# Designing a minibinder against GntX

The target is the DNA utilization protein GntX from Chitinibacteraceae, and the sequence used here may be just one domain of it.

Target sequence: MPQAQGQRCDDCKAHPPAFVHVAAAFSYGGWISALVLAAKNGRWSVCVALAHCAVPRLRLEARPACLVPIPLHAARLRERGYNQSAEIARVWGQALAVPVRAELLQRARDTPHQTGARRQTRRRNLRQAFRAHGDVAGLHIVLVDDVMTTGSTLHAAARCLRQAGAARVDAWVLARTL

The site is largely helical. One stretch of the target presents Trp31, Ile32, Ala34 and Leu35, and another runs from Val46 through His52, Cys53 and Pro56 to Arg57. Nearby loops supply Phe26, Ser27 and Arg43. The binder has 74 residues and meets this surface mainly with its second and third helices and the loop between them.

Starting binder: DDDDKEELKKFLEEFKKLFKAGGNSEDDWKKIQKLFERFIDFLERGEEDGDPPEEIEKILEMFARFVKKYKKRR

Modelled complex:
């Protein structure tokens, strides 16, 4: 499975991605997409099984200092009962002997919507979606999430960590769209 | 559909056979990984409608236990 290097869209040229490399274990489609959806609907055992199955397909160029799961909004966590990305990071961290530092990245408060400037408001909301905590300076961090589609969430999280001083941010996901 | 379910049953029987035959040698590891790659290709290209069949979860759990046991990397 080839690993993506950078992004090639016009938005990516105007706003370069804050992460260097994305590793995905699976292509998002077919039964893979159904399994990911089942995990989001509370099927914790499916989430854990997929994470374990992904381990041999992850290709490490260098060992990161830590894994950081994409945090879930508190309201969504209450509804769903768990954070898929945190469970995936736990499995991968144990299998690869890489510490999980979930505390380094938190969701900012819910952002109120604004009328009249929806495109600009959307970009502002993404820039303020995350808050770095603790000492990230100089670290090679790998963000963990279940699915990458546009990459908007991963870019926002990576930018937050880079602005806090992280030396490098990559991403590992269970599945991505092609 | 019925073709996907029949293929899944074949995968399940192939996995059961390989795990029963041993599963401790490097050669066994390679055979199981190769079968799993074929299974992932099937999963990525399958025509899905609704919940995943039970056979898929069984195969994933079998392989997950295998990966944990061997701790082999790539």
């Amino acid at each position: 499975m080839p690993q993506a290097q950078g992004q090639r869209c016009d938005d990516c040229k105007a706003h370069p991605p804050a992460f260097v490399h994305v590793a995905a274990a699976f292509s998002y489609g077919g039964w893979i997409s159904a399994l990911v959806l089942a995990a989001k609907n509370g099927r914790w055992s499916v989430c854990v099984a997929l994470a374990h199955c992904a381990v041999p397909r992850l290709r490490l160029e260098a060992r990161p200092a830590c894994l950081v799961p994409i945090p879930l909004h508190a309201a969504r966590l209450r509804e769903r009962g768990y954070n898929q990305s945190a469970e995936i990071a736990r499995v991968w961290g144990q299998a690869l002997a890489v510490p999980v530092r979930a505390e380094l990245l938190q969701r900012a408060r819910d952002t109120p919507h604004q009328t009249g400037a929806r495109r600009q408001t959307r970009r502002r909301n993404l820039r303020q979606a995350f808050r770095a905590h603790g000492d990230v300076a100089g670290l090679h961090i790998v963000l963990v999430d279940d699915v990458m589609t546009t990459g908007s969430t991963l870019h926002a999280a990576a930018r937050c960590l880079r602005q806090a001083g992280a030396a490098r941010v990559d991403a590992w996901v269970l599945a991505r769209t092609l | 559909d019925d073709d996907d379910k029949e293929e899944l049953k074949k995968f399940l029987e192939e996995f059961k056979k390989l795990f029963k035959a041993g599963g401790n040698s490097e050669d066994d590891w390679k055979k199981i990984q190769k079968l799993f790659e074929r299974f992932i290709d099937f999963l990525e290209r399958g025509e899905e409608d609704g919940d995943p069949p039970e056979e898929i979860e069984k195969i994933l759990e079998m392989f997950a236990r295998f990966v944990k046991k061997y701790k082999k990397r790539r």

All structures and binding outcomes here are computed predictions, with no measurements behind them. Each trial makes one change to the parent, meaning the best design so far.

## Trial 1: L60A

Leu60, in the binder's third helix, rests against the target's Leu35, Leu50 and Cys53. Variant L60A shows a large loss in predicted affinity, so the parent stays.

Alanine reaches none of those residues and touches only the target's Val46, while several neighboring contacts rearrange. The likely problem is that a methyl group cannot fill the hydrophobic space that leucine occupies between the target's helices.

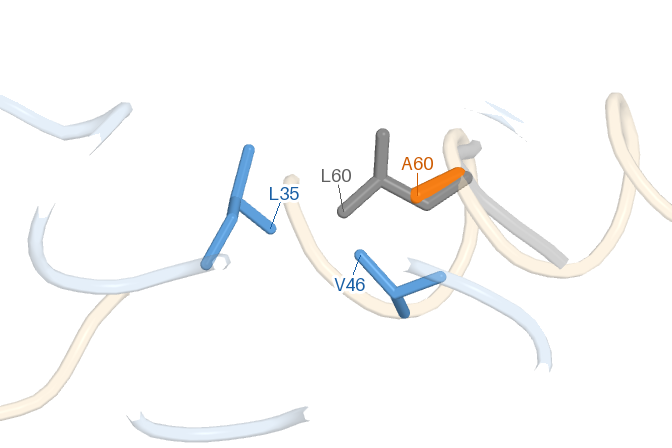
L60A near the target's Leu35 and Val46, with the old binder overlaid on the new pose and the old side chain in gray, the new in orange and target residues in blue. Each close-up shows one of several predicted models, with close polar atoms joined by dashes; some don't hold up in repeat predictions, and the text doesn't count them.

## Trial 2: E57D

Glu57, also in the binder's third helix, forms a salt bridge with the target's Arg43 and leans on its Val46. Upon E57D, the complex is predicted to form far less readily, and the change is dropped.

Aspartate keeps the salt bridge but loses the Val46 contact, so charge pairing alone is evidently not enough. Its shorter side chain and poorer helix propensity may both contribute, though the contacts hardly explain so large an effect.

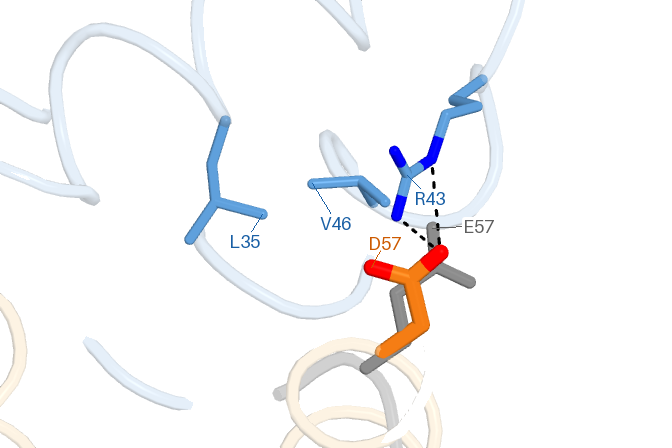
E57D with the target's Leu35, Arg43 and Val46.

## Trial 3: R74Q

Arg74 is the binder's last residue and has no lasting contact with the target. With R74Q, the modelled association seems to hold, and the parent is kept.

Glutamine makes no stable contact either. This charge probably lies too far from the interface to matter.

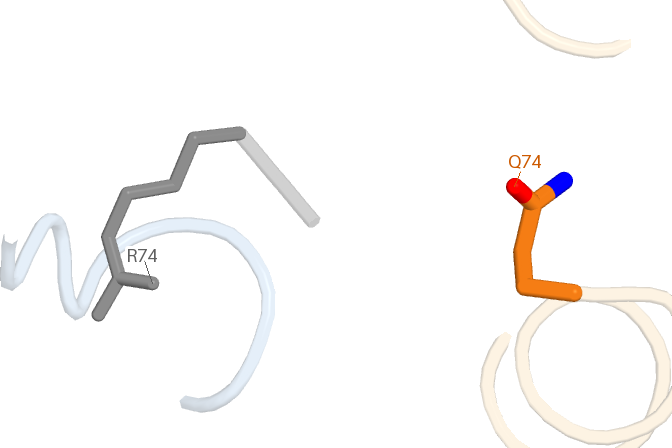
R74Q, with the old binder overlaid on the new pose and no target residue near enough to draw.

## Trial 4: G50V

Gly50 sits in the loop between the binder's second and third helices, just grazing the target's Trp31 and Ala34. The G50V mutant is expected to bind far less avidly than the parent and is discarded.

Valine still only grazes those residues, but the surroundings of Trp31 change: the binder's Glu48 lets go, while its Asp4, Leu8 and Phe42 come into contact. Glycine allows backbone angles that a beta-branched residue resists, so I suspect valine distorts the loop.

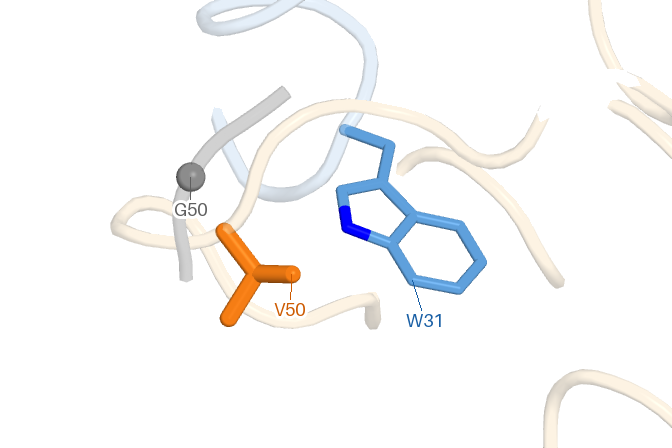
G50V beside the target's Trp31.

## Trial 5: D4Y

Asp4, in the binder's first helix, only brushes the target's Trp31. Going by the prediction, D4Y leaves binding about unchanged, so Asp4 stays.

Tyrosine does settle against Trp31, but the binder's Glu48 loses touch with the target's Gly30, and its Leu60 with the target's Leu50. The gain and losses may cancel, or this peripheral contact may be worth little.

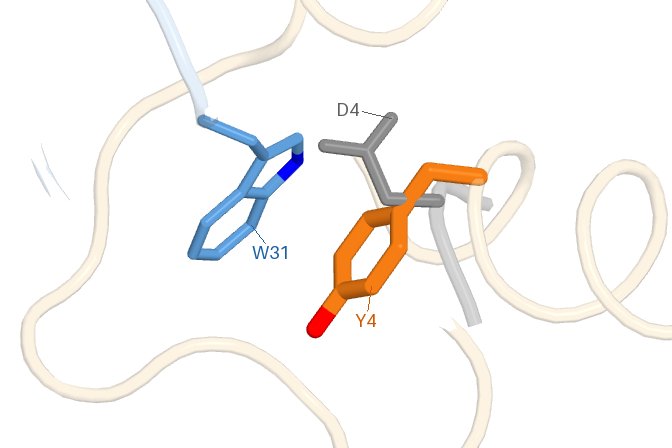
D4Y beside the target's Trp31.

## Trial 6: K71Y

Lys71, near the end of the binder's third helix, makes no persistent contact with the target. The K71Y change is predicted to help, and this variant becomes the parent.

Tyrosine lies against the target's Val55 and Ala95. The binder's Trp29 also picks up the target's Pro56, and its Ala64 the target's Ala49, although binder Glu57 slips off target Val46. The ring probably extends the interface over a nonpolar patch that a flexible, charged lysine leaves unused.

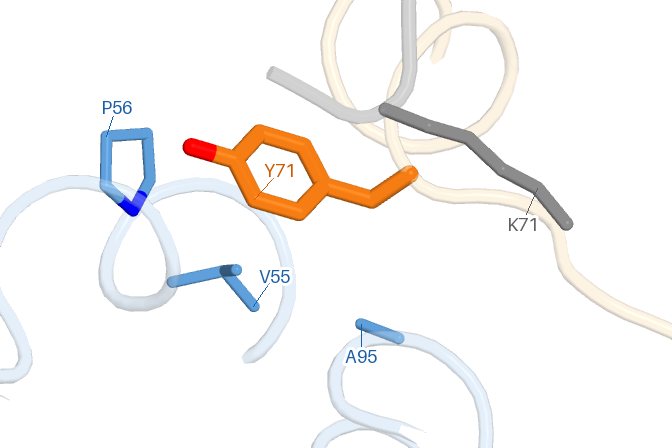
K71Y with the target's Val55, Pro56 and Ala95.

## Trial 7: I40V

Ile40, in the binder's second helix, sits against the target's Phe26. Variant I40V shows a gain in predicted affinity and is carried forward together with K71Y.

Valine keeps Phe26 and also contacts the target's Arg57, while the binder's Val67 loses a contact with the target's Val55. Removing one carbon plausibly lets the helix seat more comfortably without giving up its hydrophobic character.

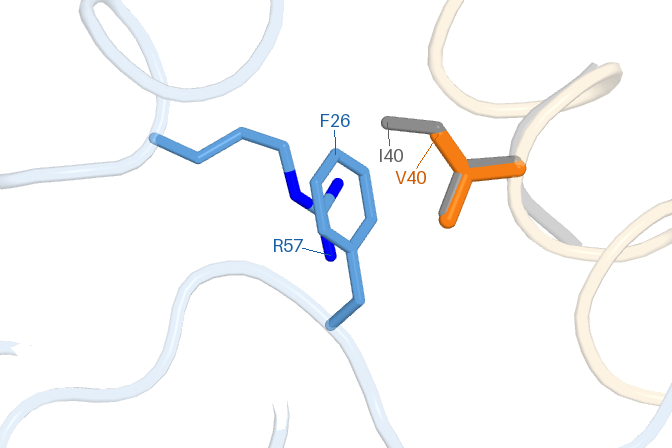
I40V with the target's Phe26 and Arg57.

## Trial 8: E48P

In the current parent, the binder's loop residue Glu48 only skims the target's Gly30, Trp31 and Ser33. Upon E48P, the complex is predicted to form about as readily, and the change is not kept.

Proline makes closer contact with Gly30, Trp31 and Ala34 of the target. The loop apparently accommodates a rigid residue here, but the added packing brings no clear benefit.

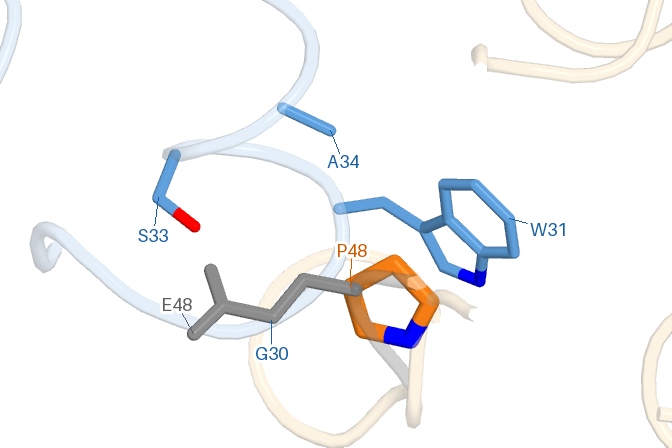
E48P with the target's Gly30, Trp31, Ser33 and Ala34.

## Trial 9: K30E

Lys30 belongs to the binder's second helix and does not regularly touch the target. With K30E, the computed association seems to stay level, so the parent stands.

Glutamate also stays clear of the target. Tolerance of a full charge reversal suggests that this position has little role in recognition.

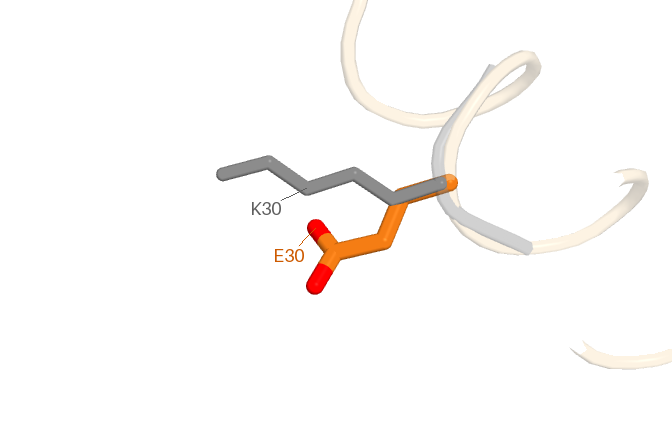
K30E, with no target residue close enough to be shown.

## Trial 10: G46V

Gly46 lies just after the binder's second helix, in faint contact with the target's Gly30 and Trp31. The G46V mutant should, by prediction, bind much less avidly than the parent, and it is set aside.

The new valine presses on Trp31 and the binder shifts on the target. The binder's Asp41 replaces its Glu37 as salt-bridge partner of the target's Arg57. Binder Val40 loses that arginine too, and binder Trp29 leaves target Pro56. This turn probably needs glycine's small size or backbone freedom.

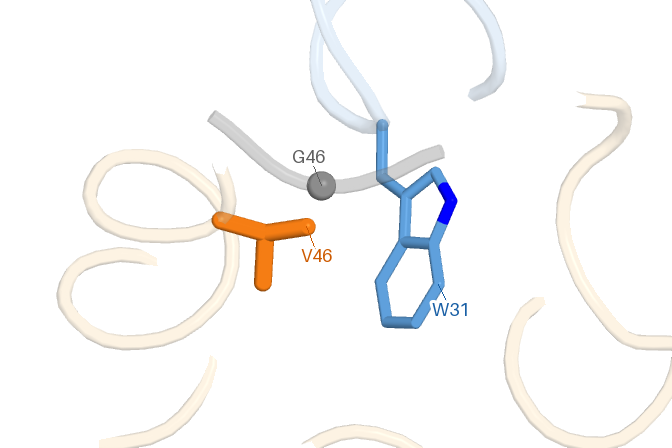
G46V beside the target's Trp31.

## Trial 11: P52L

Pro52, in the same binder loop, nestles against the target's Trp31, Ala34 and Leu35. My reading of the prediction is that P52L leaves binding essentially unchanged, so proline stays.

Leucine keeps Trp31 and Leu35 but gives up Ala34. A nonpolar side chain seems sufficient here, even without proline's backbone constraint.

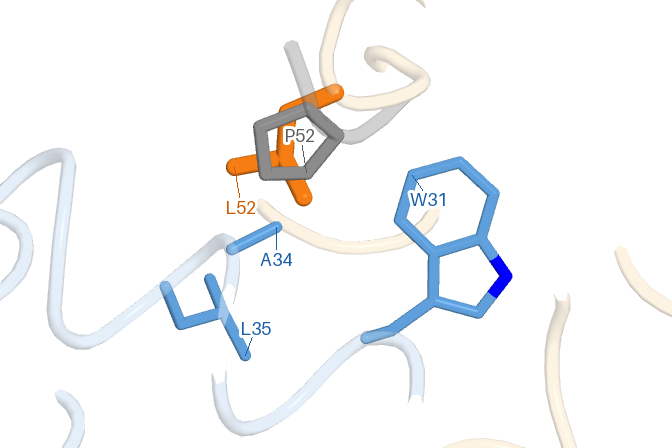
P52L with the target's Trp31, Ala34 and Leu35.

## Trial 12: P52V

The binder's Pro52, with its contacts to the target's Trp31, Ala34 and Leu35, now becomes valine. The P52V change seems to do next to nothing for predicted binding and is not adopted.

Valine keeps Ala34 and Leu35 but gives up Trp31. All three side chains tried here are nonpolar and reach Leu35, which may be all this position requires.

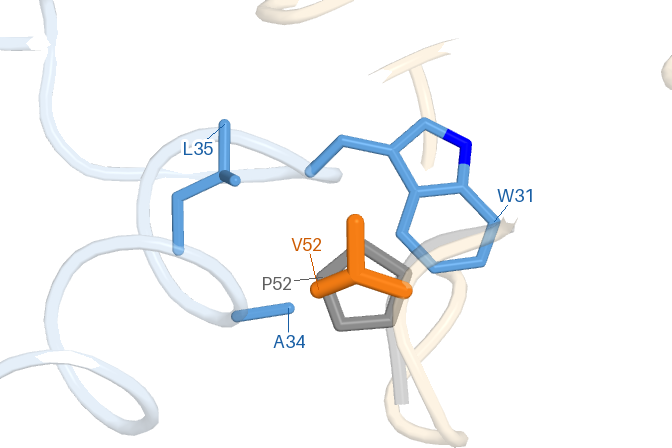
P52V with the target's Trp31, Ala34 and Leu35.

## Trial 13: L43M

Leu43, in the binder's second helix, lies against the target's Trp31 and Ile32 and makes a backbone-to-backbone hydrogen bond with Trp31. Variant L43M shows no real change in predicted affinity, and leucine is retained.

Methionine preserves all of these interactions. That makes sense for a hydrophobic residue of similar size, especially as the hydrogen bond does not involve the side chain.

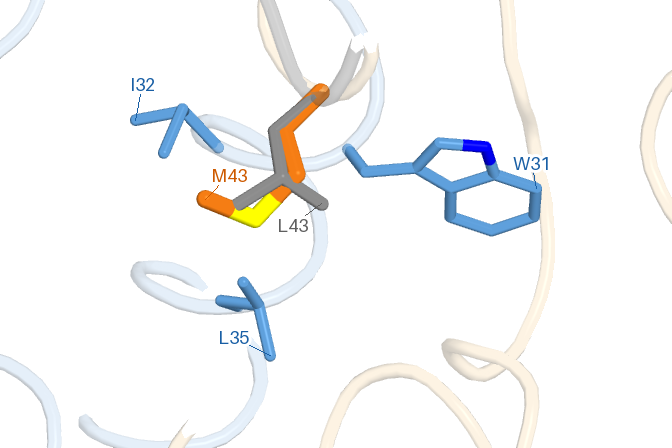
L43M with the target's Trp31, Ile32 and Leu35.

## Trial 14: E57W

In this parent, the binder's Glu57 has only its salt bridge with the target's Arg43. Upon E57W, the modelled complex forms less readily, so the change is dropped.

Tryptophan trades the salt bridge for packing against the target's Ser45, Val46 and Ala49. The contacts alone do not say whether the lost charge or the added bulk is responsible, but a large ring may fit awkwardly against this helix.

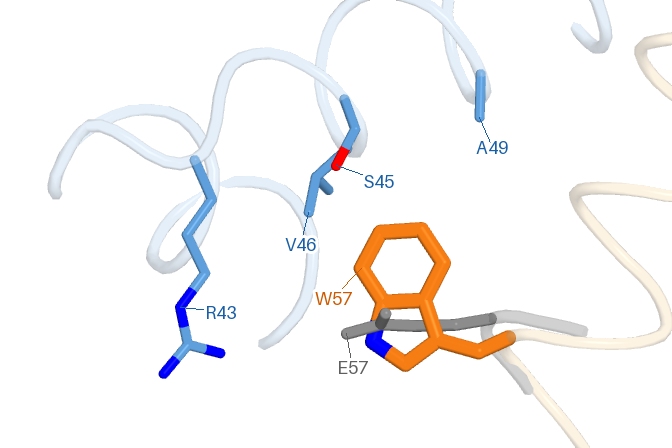
E57W with the target's Arg43, Ser45, Val46 and Ala49.

## Trial 15: L60Q

The binder's Leu60 now contacts the target's Leu35 and Cys53. With L60Q, the predicted association deteriorates sharply, and the parent remains.

Glutamine holds only Leu35, and the binder moves. Its Leu43 loses the backbone hydrogen bond to the target's Trp31, its Trp29 leaves the target's Pro56, and its Asp41 again displaces Glu37 at the target's Arg57. Burying a polar amide is probably costly. Taken with L60A, this suggests the position needs both bulk and hydrophobicity.

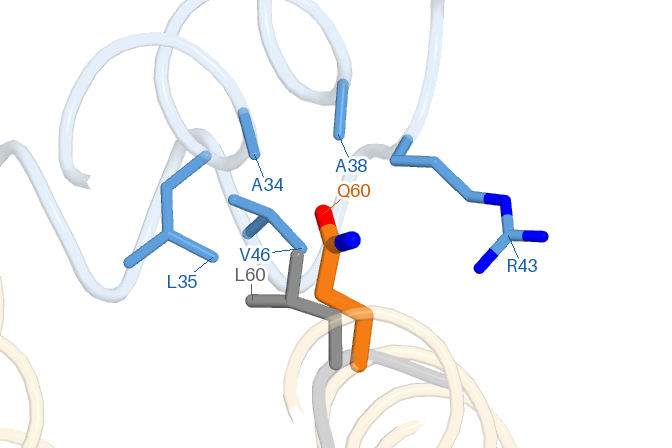
L60Q with the target's Ala34, Leu35, Ala38, Arg43 and Val46, with the old binder overlaid on the new pose.

## Trial 16: V67M

Val67, in the binder's third helix, rests on the target's Pro56. The V67M mutant is expected to bind less avidly than the parent and is not carried forward.

Methionine still touches Pro56, and the binder's Tyr71 gains a hydrogen bond to the backbone of the target's His52. However, the binder's Trp29 loses Pro56. The longer side chain may crowd a spot that compact valine can share with its neighbors.

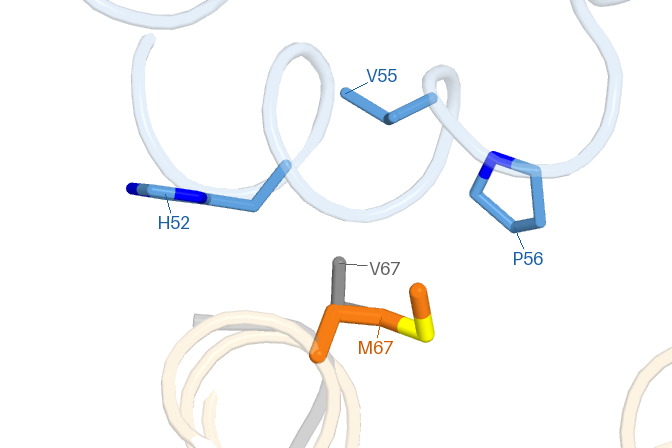
V67M with the target's His52, Val55 and Pro56.

## Trial 17: E57L

Here the binder's Glu57, paired with the target's Arg43, becomes leucine. The computed result suggests that E57L leaves binding about where it is, so glutamate stays.

Leucine makes no salt bridge and only brushes the target's Leu35, Arg43 and Val46. The bridge therefore looks dispensable, and tryptophan's penalty is more likely due to shape. Glutamate and leucine are both medium-sized and favor helices, which may be what separates them from aspartate and tryptophan.

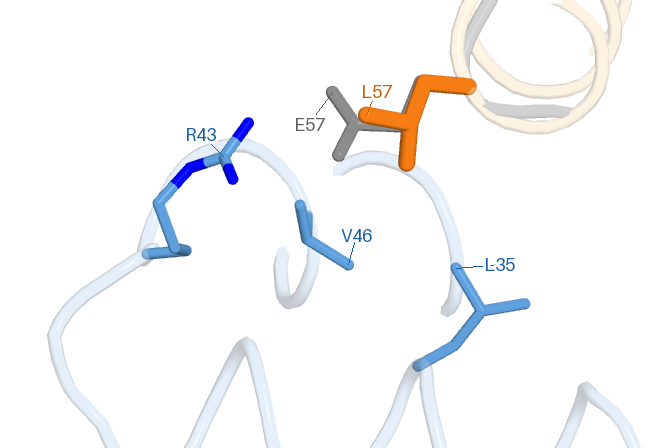
E57L with the target's Leu35, Arg43 and Val46.

## Trial 18: F36Y

Phe36, in the binder's second helix, lies against the target's Cys53. The F36Y change is predicted to hurt, and the parent is kept.

Tyrosine retains that contact, touches the target's Arg57 and hydrogen-bonds to the backbone of Cys53. Meanwhile, the binder's Pro52 loses the target's Trp31. The new bond may not repay the cost of stripping water from the hydroxyl and making room for it.

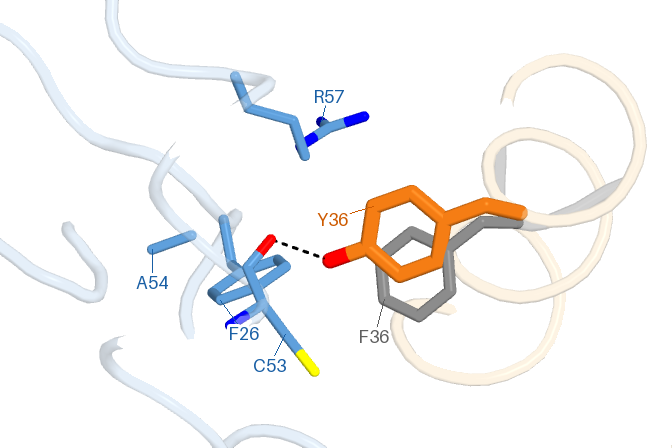
F36Y with the target's Phe26, Cys53, Ala54 and Arg57.

## What this target wants

The best design is the starting binder with K71Y and I40V. It is predicted to bind better than the start, and its interface is modelled with confidence.

Final binder: DDDDKEELKKFLEEFKKLFKAGGNSEDDWKKIQKLFERFVDFLERGEEDGDPPEEIEKILEMFARFVKKYYKRR

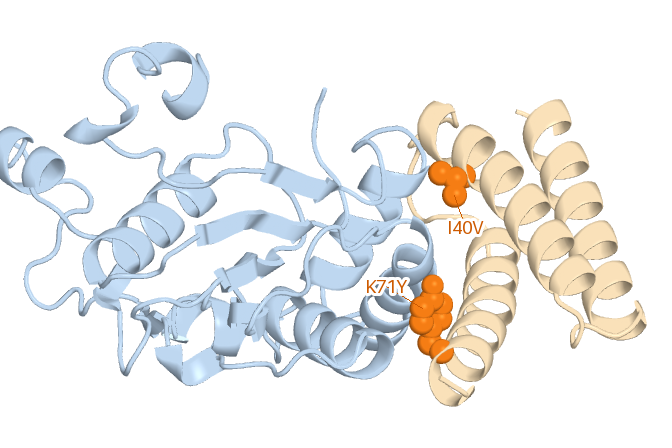
The final complex, with the target in pale blue, the binder in pale orange and the side chains changed by I40V and K71Y as orange spheres.

The predictions favor a closely fitted hydrophobic center. Binder position 60 needs a substantial nonpolar side chain, here leucine, against the target's Leu35 and Cys53. Phenylalanine is preferred to tyrosine at binder position 36, also on Cys53. Compact valines suit binder position 40, by the target's Phe26 and Arg57, and position 67, by its Pro56. At the edge, a tyrosine at binder position 71 covers the target's Val55, Ala95 and Leu96.

Around the target's Trp31 and Leu35 there is more latitude: binder position 43 accepts leucine or methionine, and position 52 accepts proline, leucine or valine. Binder position 57 does equally well with glutamate or leucine. The binder's Trp29, Glu37, Glu44, Pro53, Ile56, Phe63, Ala64 and Lys68 also contact the target, but their preferences are untested.

The predictions argue most strongly against shrinking the binder's Leu60 or making it polar, putting valine in place of its loop residues Gly46 or Gly50, and using aspartate at its position 57. Tryptophan at 57, methionine at 67 and tyrosine at 36 carry smaller penalties. Each of those three adds contacts or a hydrogen bond, so judge a new interaction by what it displaces as well as by what it adds.